User: The target is a bacterial BolA family transcriptional regulator.

Target sequence: MTFGEIRERIERELGEGTKAHIEGMPGVTADHVQGLIVSPQFEGKTMIACHRMVMQLFNTEIASNELHAFTFKTFTPEQYEQQFQQISVPGKG

Starting minibinder: QNKKKSNESIAYYKMFIYNLLVELEDLVEQPDVDPEALMEFGEEILEEIEKAEEAMEEEDATEEERRTLEELKDLAEEIIERIKKRMKQ

Computed backbone of the complex, before any changes:
């Protein structure tokens, strides 16, 4: 699967407001894919439920080994803002 | 149309459990995370490991697959023990 195909399936299936950033992992094996997924659909869900929602989109490709190394993190929009964006823009408006 | 039952493969469980352990380890390093929530998460990961062990028996897992899952289980138990120690402070 291409990175674009992975991103598009995630953003389509998890609904409006979902943003997925999908890329290769530099300095690791060539087939390792990493993701950062932000979705309002994760609100009020456990971490396991969030990961299951994403993993289940790819059951066929995981079983066939088309997707064999995909590491990702899940965030609500609020979690993402608190953890990443405040570091990115210190003291600048 | 035949209703397809979802049977997760050994590959699915290894990827799922690894990703969950990465998340748990990152949360343990954050001082503001509720240790009772971390314990619940860790116990849920152990349940997924049990499902993975059943899948490995059904699919005749290789020695490497079994060893990888044992290492993931040992890591999960180690993290859980560290959370328990912090709860007693």
């Amino acid at each position: 699967m291409t990175f674009g195909e992975i991103r598009e399936r995630i953003e389509r299936e998890l609904g409006e407001g979902t943003k997925a950033h999908i890329e290769g992992m530099p300095g690791v094996t060539a087939d390792h894919v990493q993701g950062l997924i932000v979705s309002p659909q994760f609100e009020g869900k456990t971490m396991i439920a969030c990961h299951r929602m994403v993993m289940q989109l790819f059951n066929t490709e995981i079983a066939s080994n088309e997707l064999h190394a995909f590491t990702f993190k899940t965030f609500t929009p609020e979690q993402y803002e608190q953890q990443f964006q405040q570091i990115s823009v210190p003291g600048k408006g | 149309q035949n209703k397809k039952k979802s049977n997760e493969s050994i590959a699915y469980y290894k990827m799922f459990i690894y990703n969950l352990l990465v998340e748990l380890e990152d949360l343990v390093e954050q001082p503001d995370v509720d240790p009772e929530a971390l314990m619940e998460f860790g116990e849920e990961i152990l349940e997924e490991i049990e499902k993975a062990e059943e899948a490995m028996e059904e699919e005749d897992a290789t020695e490497e697959e079994r060893r990888t899952l044992e290492e993931l289980k040992d890591l999960a138990e180690e993290i859980i023990e560290r959370i328990k120690k912090r709860m007693k402070q």

All structures and binding changes here are computational predictions, not experimental observations.

The first variant combines S6I and M15H. Binder Ser6 has no steady target contact, while Met15 rests against target Met55, Ile62 and His68. What happens?

Model: It is predicted to bind much more weakly, so the starting design remains the template. Ile6 stays out of contact. His15 keeps methionine's neighbors and hydrogen-bonds to the backbone of target Phe70, but a polar ring may sit poorly beside greasy Met55 and Ile62.

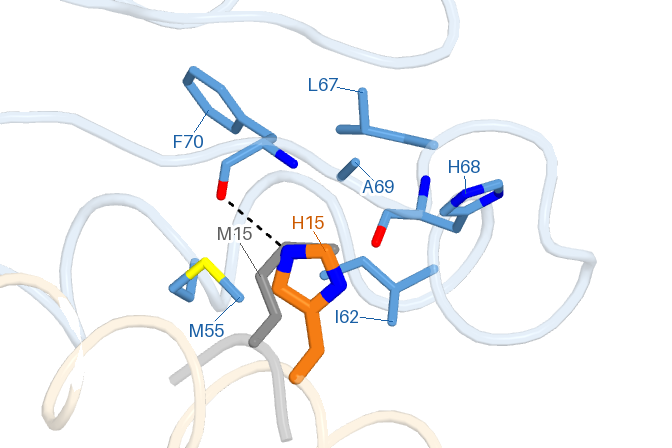
M15H beside target Met55, Ile62 and His68, with the old side chain gray, the new one orange and target residues blue. Dashes in these pictures mark polar contacts in a single prediction; only those that persist from model to model count as bonds in the text.

User: What about F16W with E23F? Binder Phe16 lies against target His51, Arg52 and Met55. Glu23 touches target Met47, hydrogen-bonds to His51 and the Thr74 backbone, and forms a salt bridge with Lys73.

Model: The pair strongly underperforms in silico. Trp16 additionally reaches target Ile48, but binder Glu48 loses its salt bridge to target Arg52, perhaps through crowding. Phe23 covers the same patch as glutamate without its polar bonds, another plausible cost.

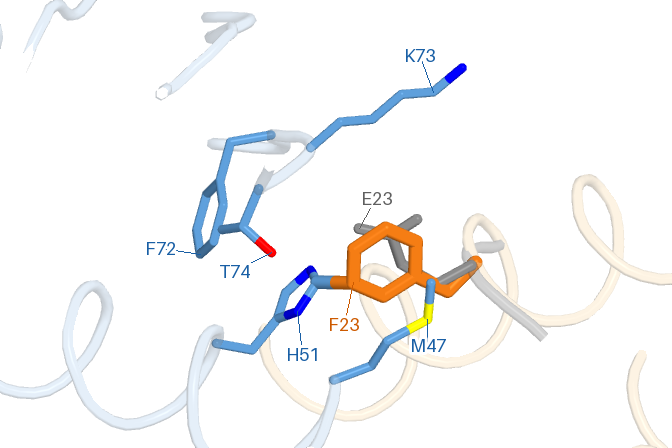
E23F near target Met47, His51 and Lys73.

User: And F16S with D26W? Binder Phe16 covers target His51, Arg52 and Met55, and Asp26 pairs with target Lys73.

Model: These are predicted to diminish binding sharply. Ser16 only grazes target Met55, and Trp26 finds no steady partner. Serine is probably too small to replace the ring's packing, and the lost charge pair may contribute.

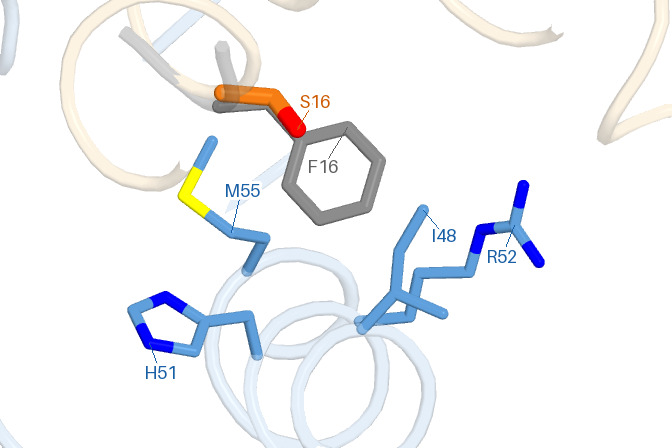
F16S facing target His51, Arg52 and Met55.

User: Next come Y12F and K14R. Binder Tyr12 contacts target Met55, Asn59 and Ile62, while Lys14 has no stable contact.

Model: This variant is predicted to bind more tightly and becomes the template. Phe12 keeps those contacts and adds target Gln56, Arg14 brushes target His68, and binder Glu8 gains a hydrogen bond to Gln56. Dropping the hydroxyl may let the ring settle better, though neither mutation is tested alone.

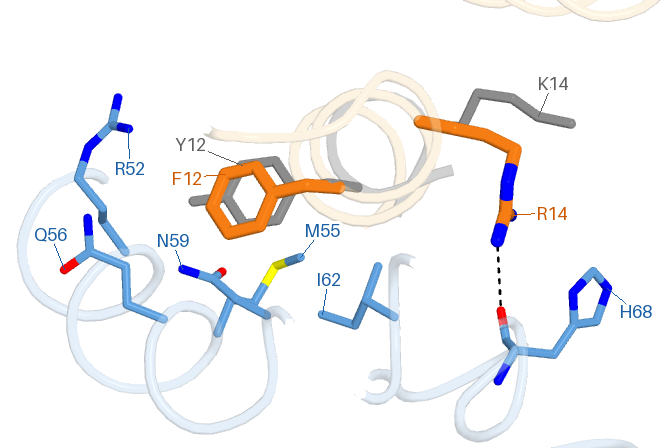
Y12F and K14R with target Met55, Gln56, Ile62 and His68.

User: How do E8D, A11V, E23Y and F41M fare? Binder Glu8 bonds with target Arg52 and Gln56, Ala11 touches Ile62, Glu23 bonds with His51 and Lys73, and Phe41 covers Met47 and Ile48.

Model: Together they are predicted to be highly deleterious. Val11 still meets target Ile62, but the shorter Asp8 loses its partners, Tyr23 packs without polar bonds, and Met41 gives up target Ile48. The damage could be spread along the interface.

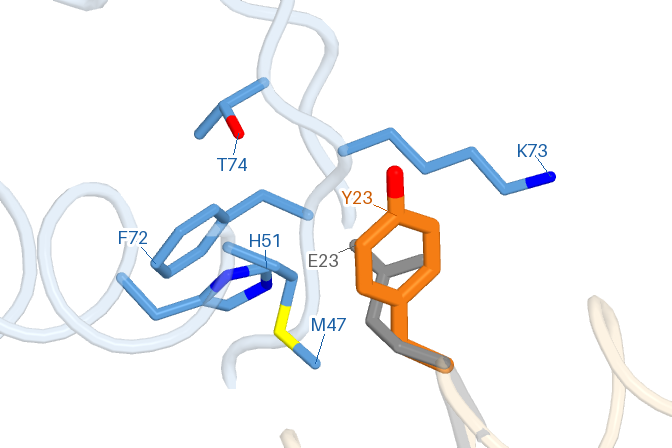
E23Y beside target Met47, His51 and Lys73.

User: What of E23I and E44K? Binder Glu23 links to target His51 and Lys73, and Glu44, on the second helix, leans on target Ile48.

Model: The variant is predicted to destabilize the complex. Lys44 retains its contact, but Ile23 touches only target Met47 and His51, and binder Asp26 also loses its salt bridge. Leaving target Lys73 unattended is a likely cost.

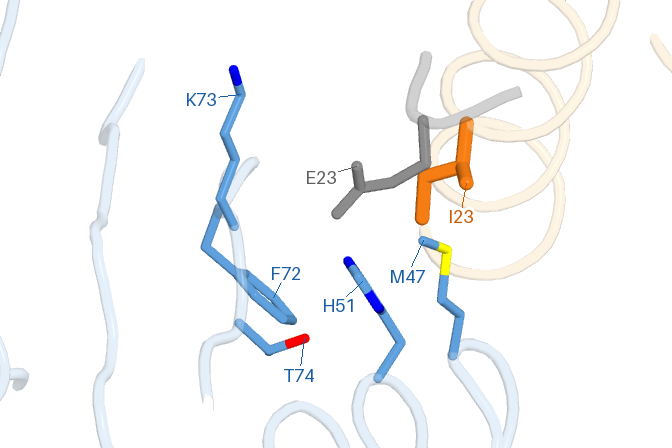
E23I with target Met47, His51 and Lys73.

User: And L20V with D26N? Binder Leu20 sits against target Ile48 and His51, and Asp26 offsets the charge of target Lys73.

Model: Binding is predicted to be weaker. Val20 keeps leucine's neighbors, but neutral Asn26 only skims target Lys73, and binder Glu23 loses its hydrogen bond to target His51. Those polar losses may matter, as may valine's poor fit in helices.

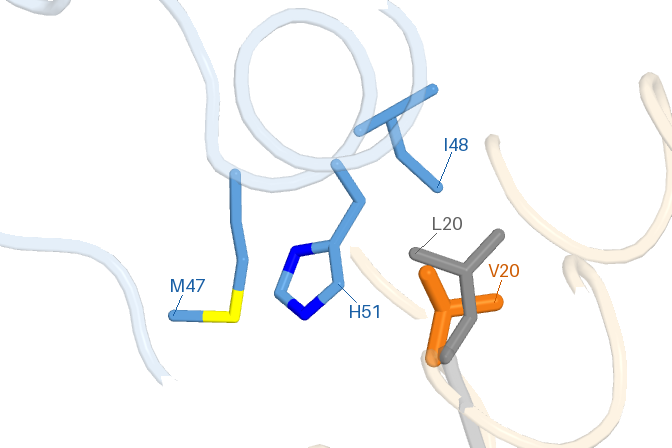
L20V next to target Ile48 and His51.

User: Consider L20A, E23H, Q30R and E58D. Binder Leu20 meets target Ile48 and His51, Glu23 bonds with His51 and Lys73, and Gln30 and Glu58 make no lasting contact.

Model: This set underperforms in silico. Ala20 hardly reaches its neighbors, and His23 keeps a hydrogen bond to target His51 but lacks the salt bridge. Arg30 grazes target Gln83, and Asp58 stays clear. Binder Ala11 and Phe12 both leave target Ile62, suggesting an unhelpful shift of the helix.

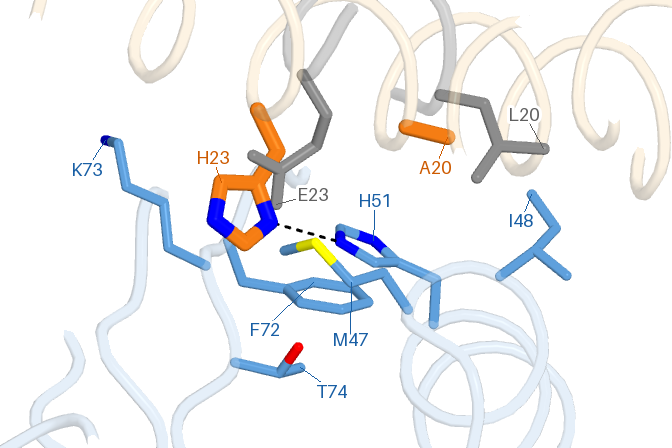
E23H and L20A near target Ile48, His51 and Lys73.

User: What do F12V and E48H do? Binder Phe12 spans target Met55, Gln56, Asn59 and Ile62, and Glu48 forms a salt bridge with target Arg52.

Model: They are predicted to destabilize the complex severely. Val12 no longer reaches target Met55 or Gln56, and His48 makes only glancing contact with target Ile48 and Arg52. Both the ring's breadth and the negative charge plausibly matter.

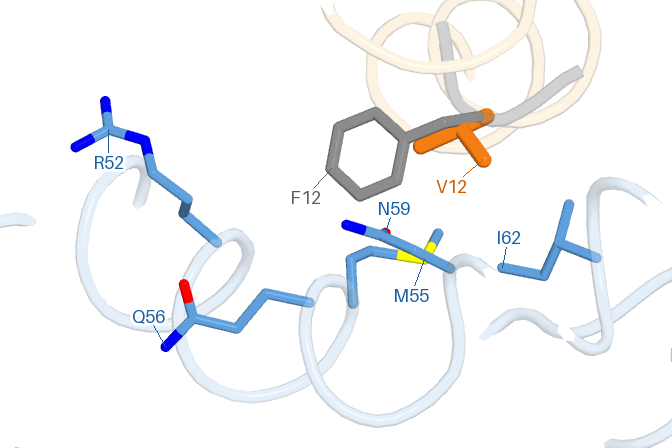
F12V with target Met55, Gln56, Asn59 and Ile62.

User: How about E8Y with E23F? Binder Glu8 bonds with target Arg52 and Gln56, and Glu23 with His51 and Lys73.

Model: Predicted binding is far weaker. Tyr8 touches target Arg52 and Asn59 and still hydrogen-bonds to Gln56, while Phe23 retains only Met47. Neither ring appears to repay the salt bridge it removes.

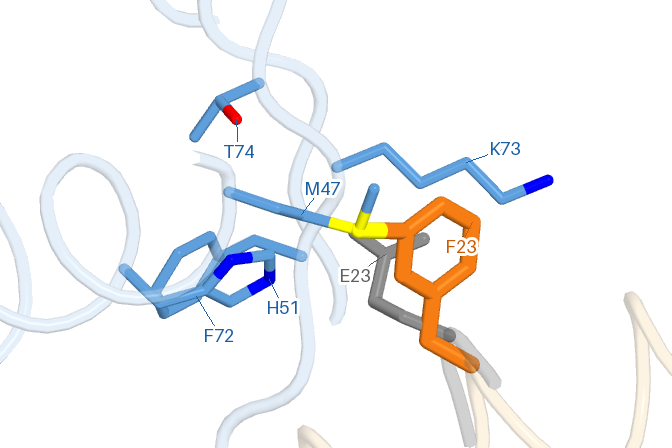
E23F alongside target Met47, His51 and Lys73.

User: Now take R14Q, M15I, N19T and E48Y. Binder Arg14 brushes target His68, Met15 lies on Met55, Ile62 and His68, Asn19 touches Thr71 and bonds to the Phe70 backbone, and Glu48 pairs with Arg52.

Model: The combination is predicted to be very deleterious. It cannot be placed reliably on the target, so contacts offer no explanation. Two beta-branched residues in the main binding helix, plus the removed charge, are possible causes.

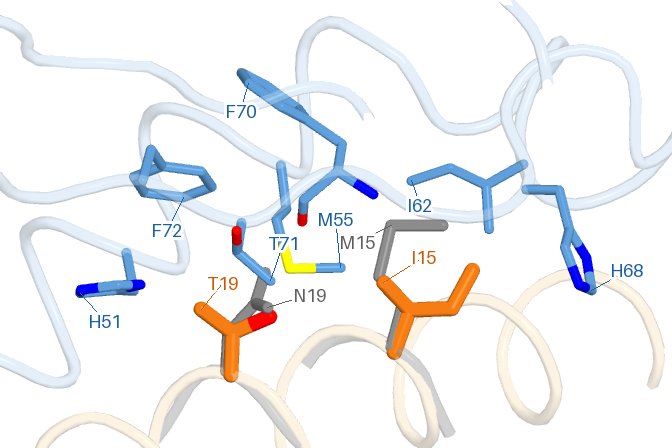
M15I and N19T, overlaid on the template's pose, near target Met55, Phe70 and Thr71.

User: And E8D, F16V, E23D and I45W? Binder Glu8 and Glu23 pair with target Arg52 and Lys73 respectively, Phe16 covers His51, Arg52 and Met55, and Ile45 grazes Ile48.

Model: This variant falls far short of the template in silico, and its binding position is too uncertain to read contacts from. Shortening three interface side chains may leave them unable to reach their partners.

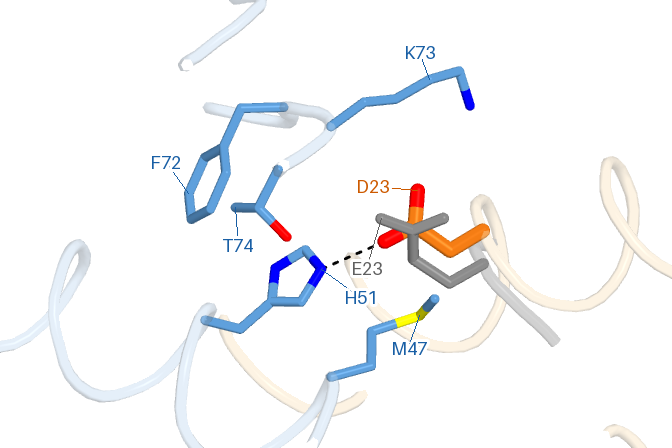
E23D with target His51 and Lys73.

User: What about F16L with E44G? Binder Phe16 rests on target His51, Arg52 and Met55, and Glu44 on target Ile48.

Model: The pair is predicted to boost binding and gives the new template. Leu16 keeps the ring's partners. Gly44 scarcely meets target Ile48, but binder Glu48 now packs there, and binder Tyr13 hydrogen-bonds to target Arg52. The smaller residues may allow a closer fit, though their effects cannot be separated.

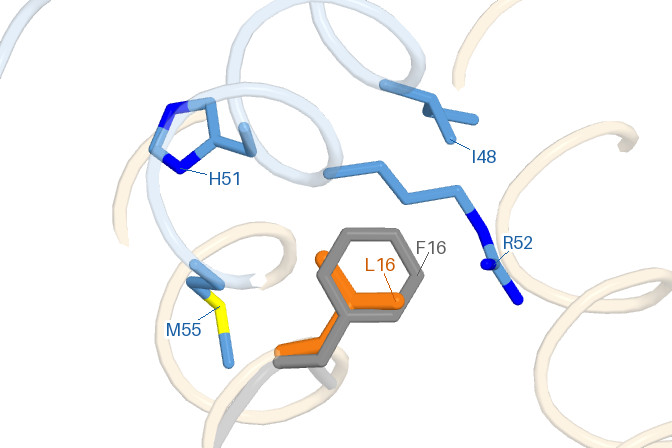
F16L against target His51, Arg52 and Met55.

User: Next are E23W and V28L. Binder Glu23 touches target Met47 and bonds with His51 and Lys73, whereas Val28 has no steady contact.

Model: They are predicted to diminish binding. Trp23 lies across target Met47, His51, Lys73 and Thr74 with no hydrogen bond, and Leu28 stays off the target. In this setting, the added surface apparently fails to offset glutamate's lost bonds.

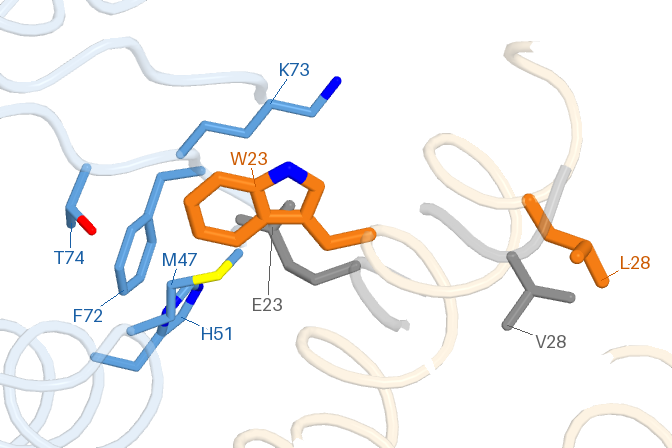
E23W and V28L, with target Met47, His51, Lys73 and Thr74.

User: And L20A with L46R? Binder Leu20 contacts target Ile48 and His51, while Leu46 has no regular target partner.

Model: This variant is predicted to bind more weakly. Ala20 retains only faint contact, and Arg46 makes none. Binder Asn19 trades its hydrogen bond to the backbone of target Phe70 for bonds to His51 and the Phe72 backbone. Alanine may leave an unfilled gap here, or Arg46 may disturb the binder's fold.

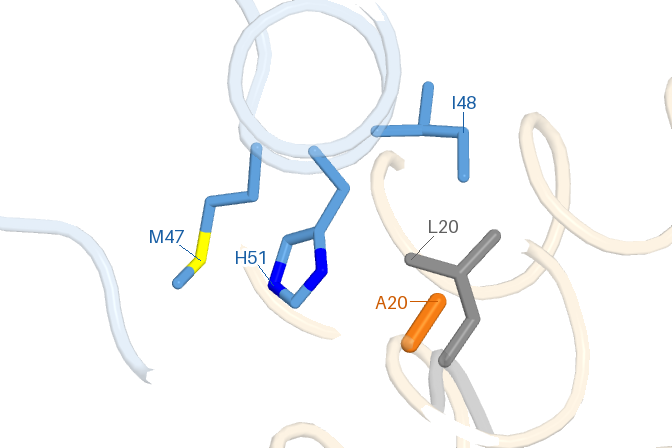
L20A facing target Ile48 and His51.

User: How do M15F, L16M, L27Q and F41L perform? Binder Met15 touches target Met55, Ile62 and His68, and Leu16 meets His51, Arg52 and Met55. Leu27 grazes target Met47, and Phe41 covers Met47 and Ile48.

Model: They underperform badly in silico. Phe15 extends to target Leu67 and Ala69, Met16 loses His51, and Gln27 and Leu41 keep the earlier contacts. Binder Ser9, Ala11 and Tyr13 all lose contacts, so the rigid ring may be nudging the helix away.

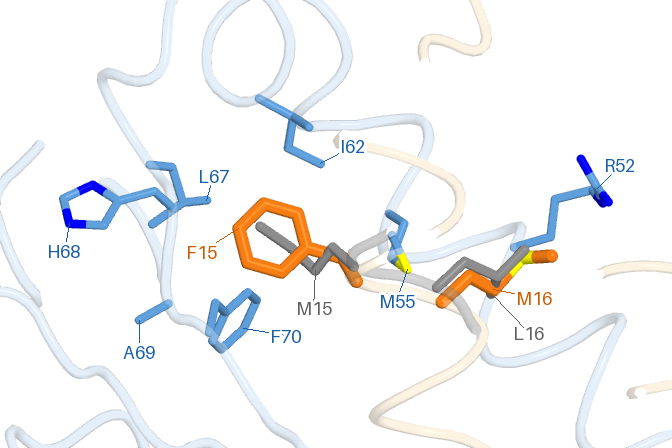
M15F and L16M near target Arg52, Met55, Leu67 and Ala69.

User: What of L20F and D26M? Binder Leu20 adjoins target Ile48 and His51, and Asp26 pairs with target Lys73.

Model: A large drop in binding is predicted. Phe20 adds target Met47, but Met26 has no steady contact, and binder Glu23 detaches from target His51. The ring probably crowds the space around that histidine.

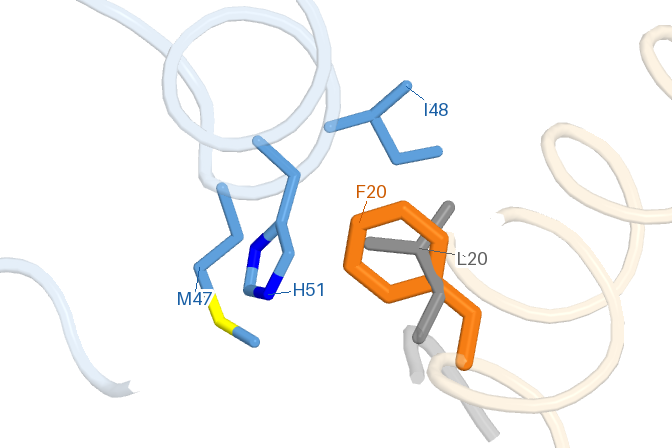
L20F among target Met47, Ile48 and His51.

User: Take N19S, L20A, E23W and D26L together. Binder Asn19 touches target Thr71 and bonds to the Phe70 backbone, Leu20 meets Ile48 and His51, Glu23 bonds with His51 and Lys73, and Asp26 pairs with Lys73.

Model: This variant is predicted to stabilize the complex and becomes the template. Ser19 hydrogen-bonds to target His51 and the Phe72 backbone, and Ala20 rests on His51. Trp23 covers target His51, Lys73 and Phe75 and hydrogen-bonds to Thr74, while Leu26 skims Lys73. Binder Met15 gains target Leu67, Ala69 and Phe70.

L20A and E23W each appeared in variants with weaker predicted binding, so context seems decisive. Small residues at 19 and 20 may draw the helix in and seat the tryptophan, compensating for the lost salt bridges.

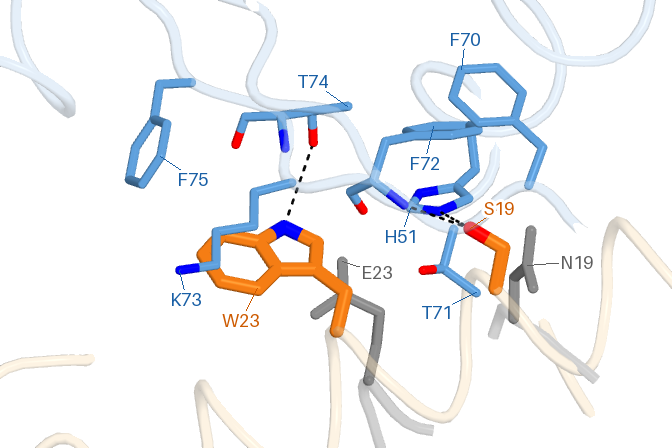
E23W and N19S with target His51, Phe72, Thr74 and Phe75.

User: And A11I with E48W? Binder Ala11 lightly touches target Ile62, while Glu48 lies on target Ile48 and pairs with Arg52.

Model: These are predicted to be strongly deleterious, leaving the template unchanged. No dependable binding position emerges, so the cause is uncertain, although added bulk and the lost charge are both candidates.

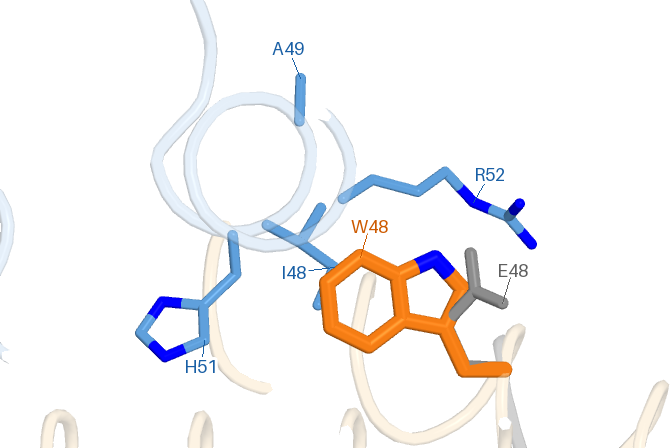
E48W, overlaid on the template's pose, near target Ile48 and Arg52.

User: Which design is best overall, and what does this target want?

Model: The best carries Y12F, K14R, F16L, N19S, L20A, E23W, D26L and E44G. It is predicted to bind far more tightly than the start, with a confidently modelled interface.

Final sequence: QNKKKSNESIAFYRMLIYSALVWLELLVEQPDVDPEALMEFGEGILEEIEKAEEAMEEEDATEEERRTLEELKDLAEEIIERIKKRMKQ

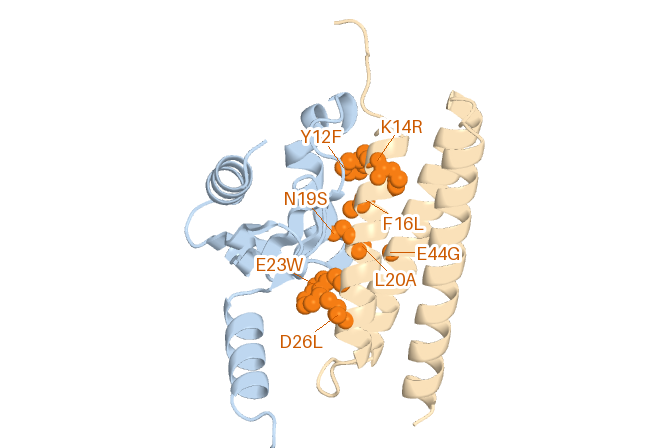
The final complex, with the target pale blue, the binder pale orange and side chains that differ from the start as orange spheres.

The predictions favor well-fitted hydrophobic side chains around target Met55 and Ile62: a phenyl ring at binder position 12, flexible methionine at 15 and leucine at 16. Binder Phe41 covers target Met47 and Ile48, while Glu8 and Glu48 pair with target Arg52. Around target His51 and Phe72 through Phe75, they favor a combination of small, hydrogen-bonding Ser19, compact Ala20 and broad Trp23, accompanied by Leu26.

They disfavor replacing Met15 or Glu48, shrinking position 12, putting tryptophan or very small residues at 16 or a ring at 20, and giving up the Lys73 salt bridges without refitting the neighboring residues. Because every variant changes several residues, these preferences are inferences from combinations.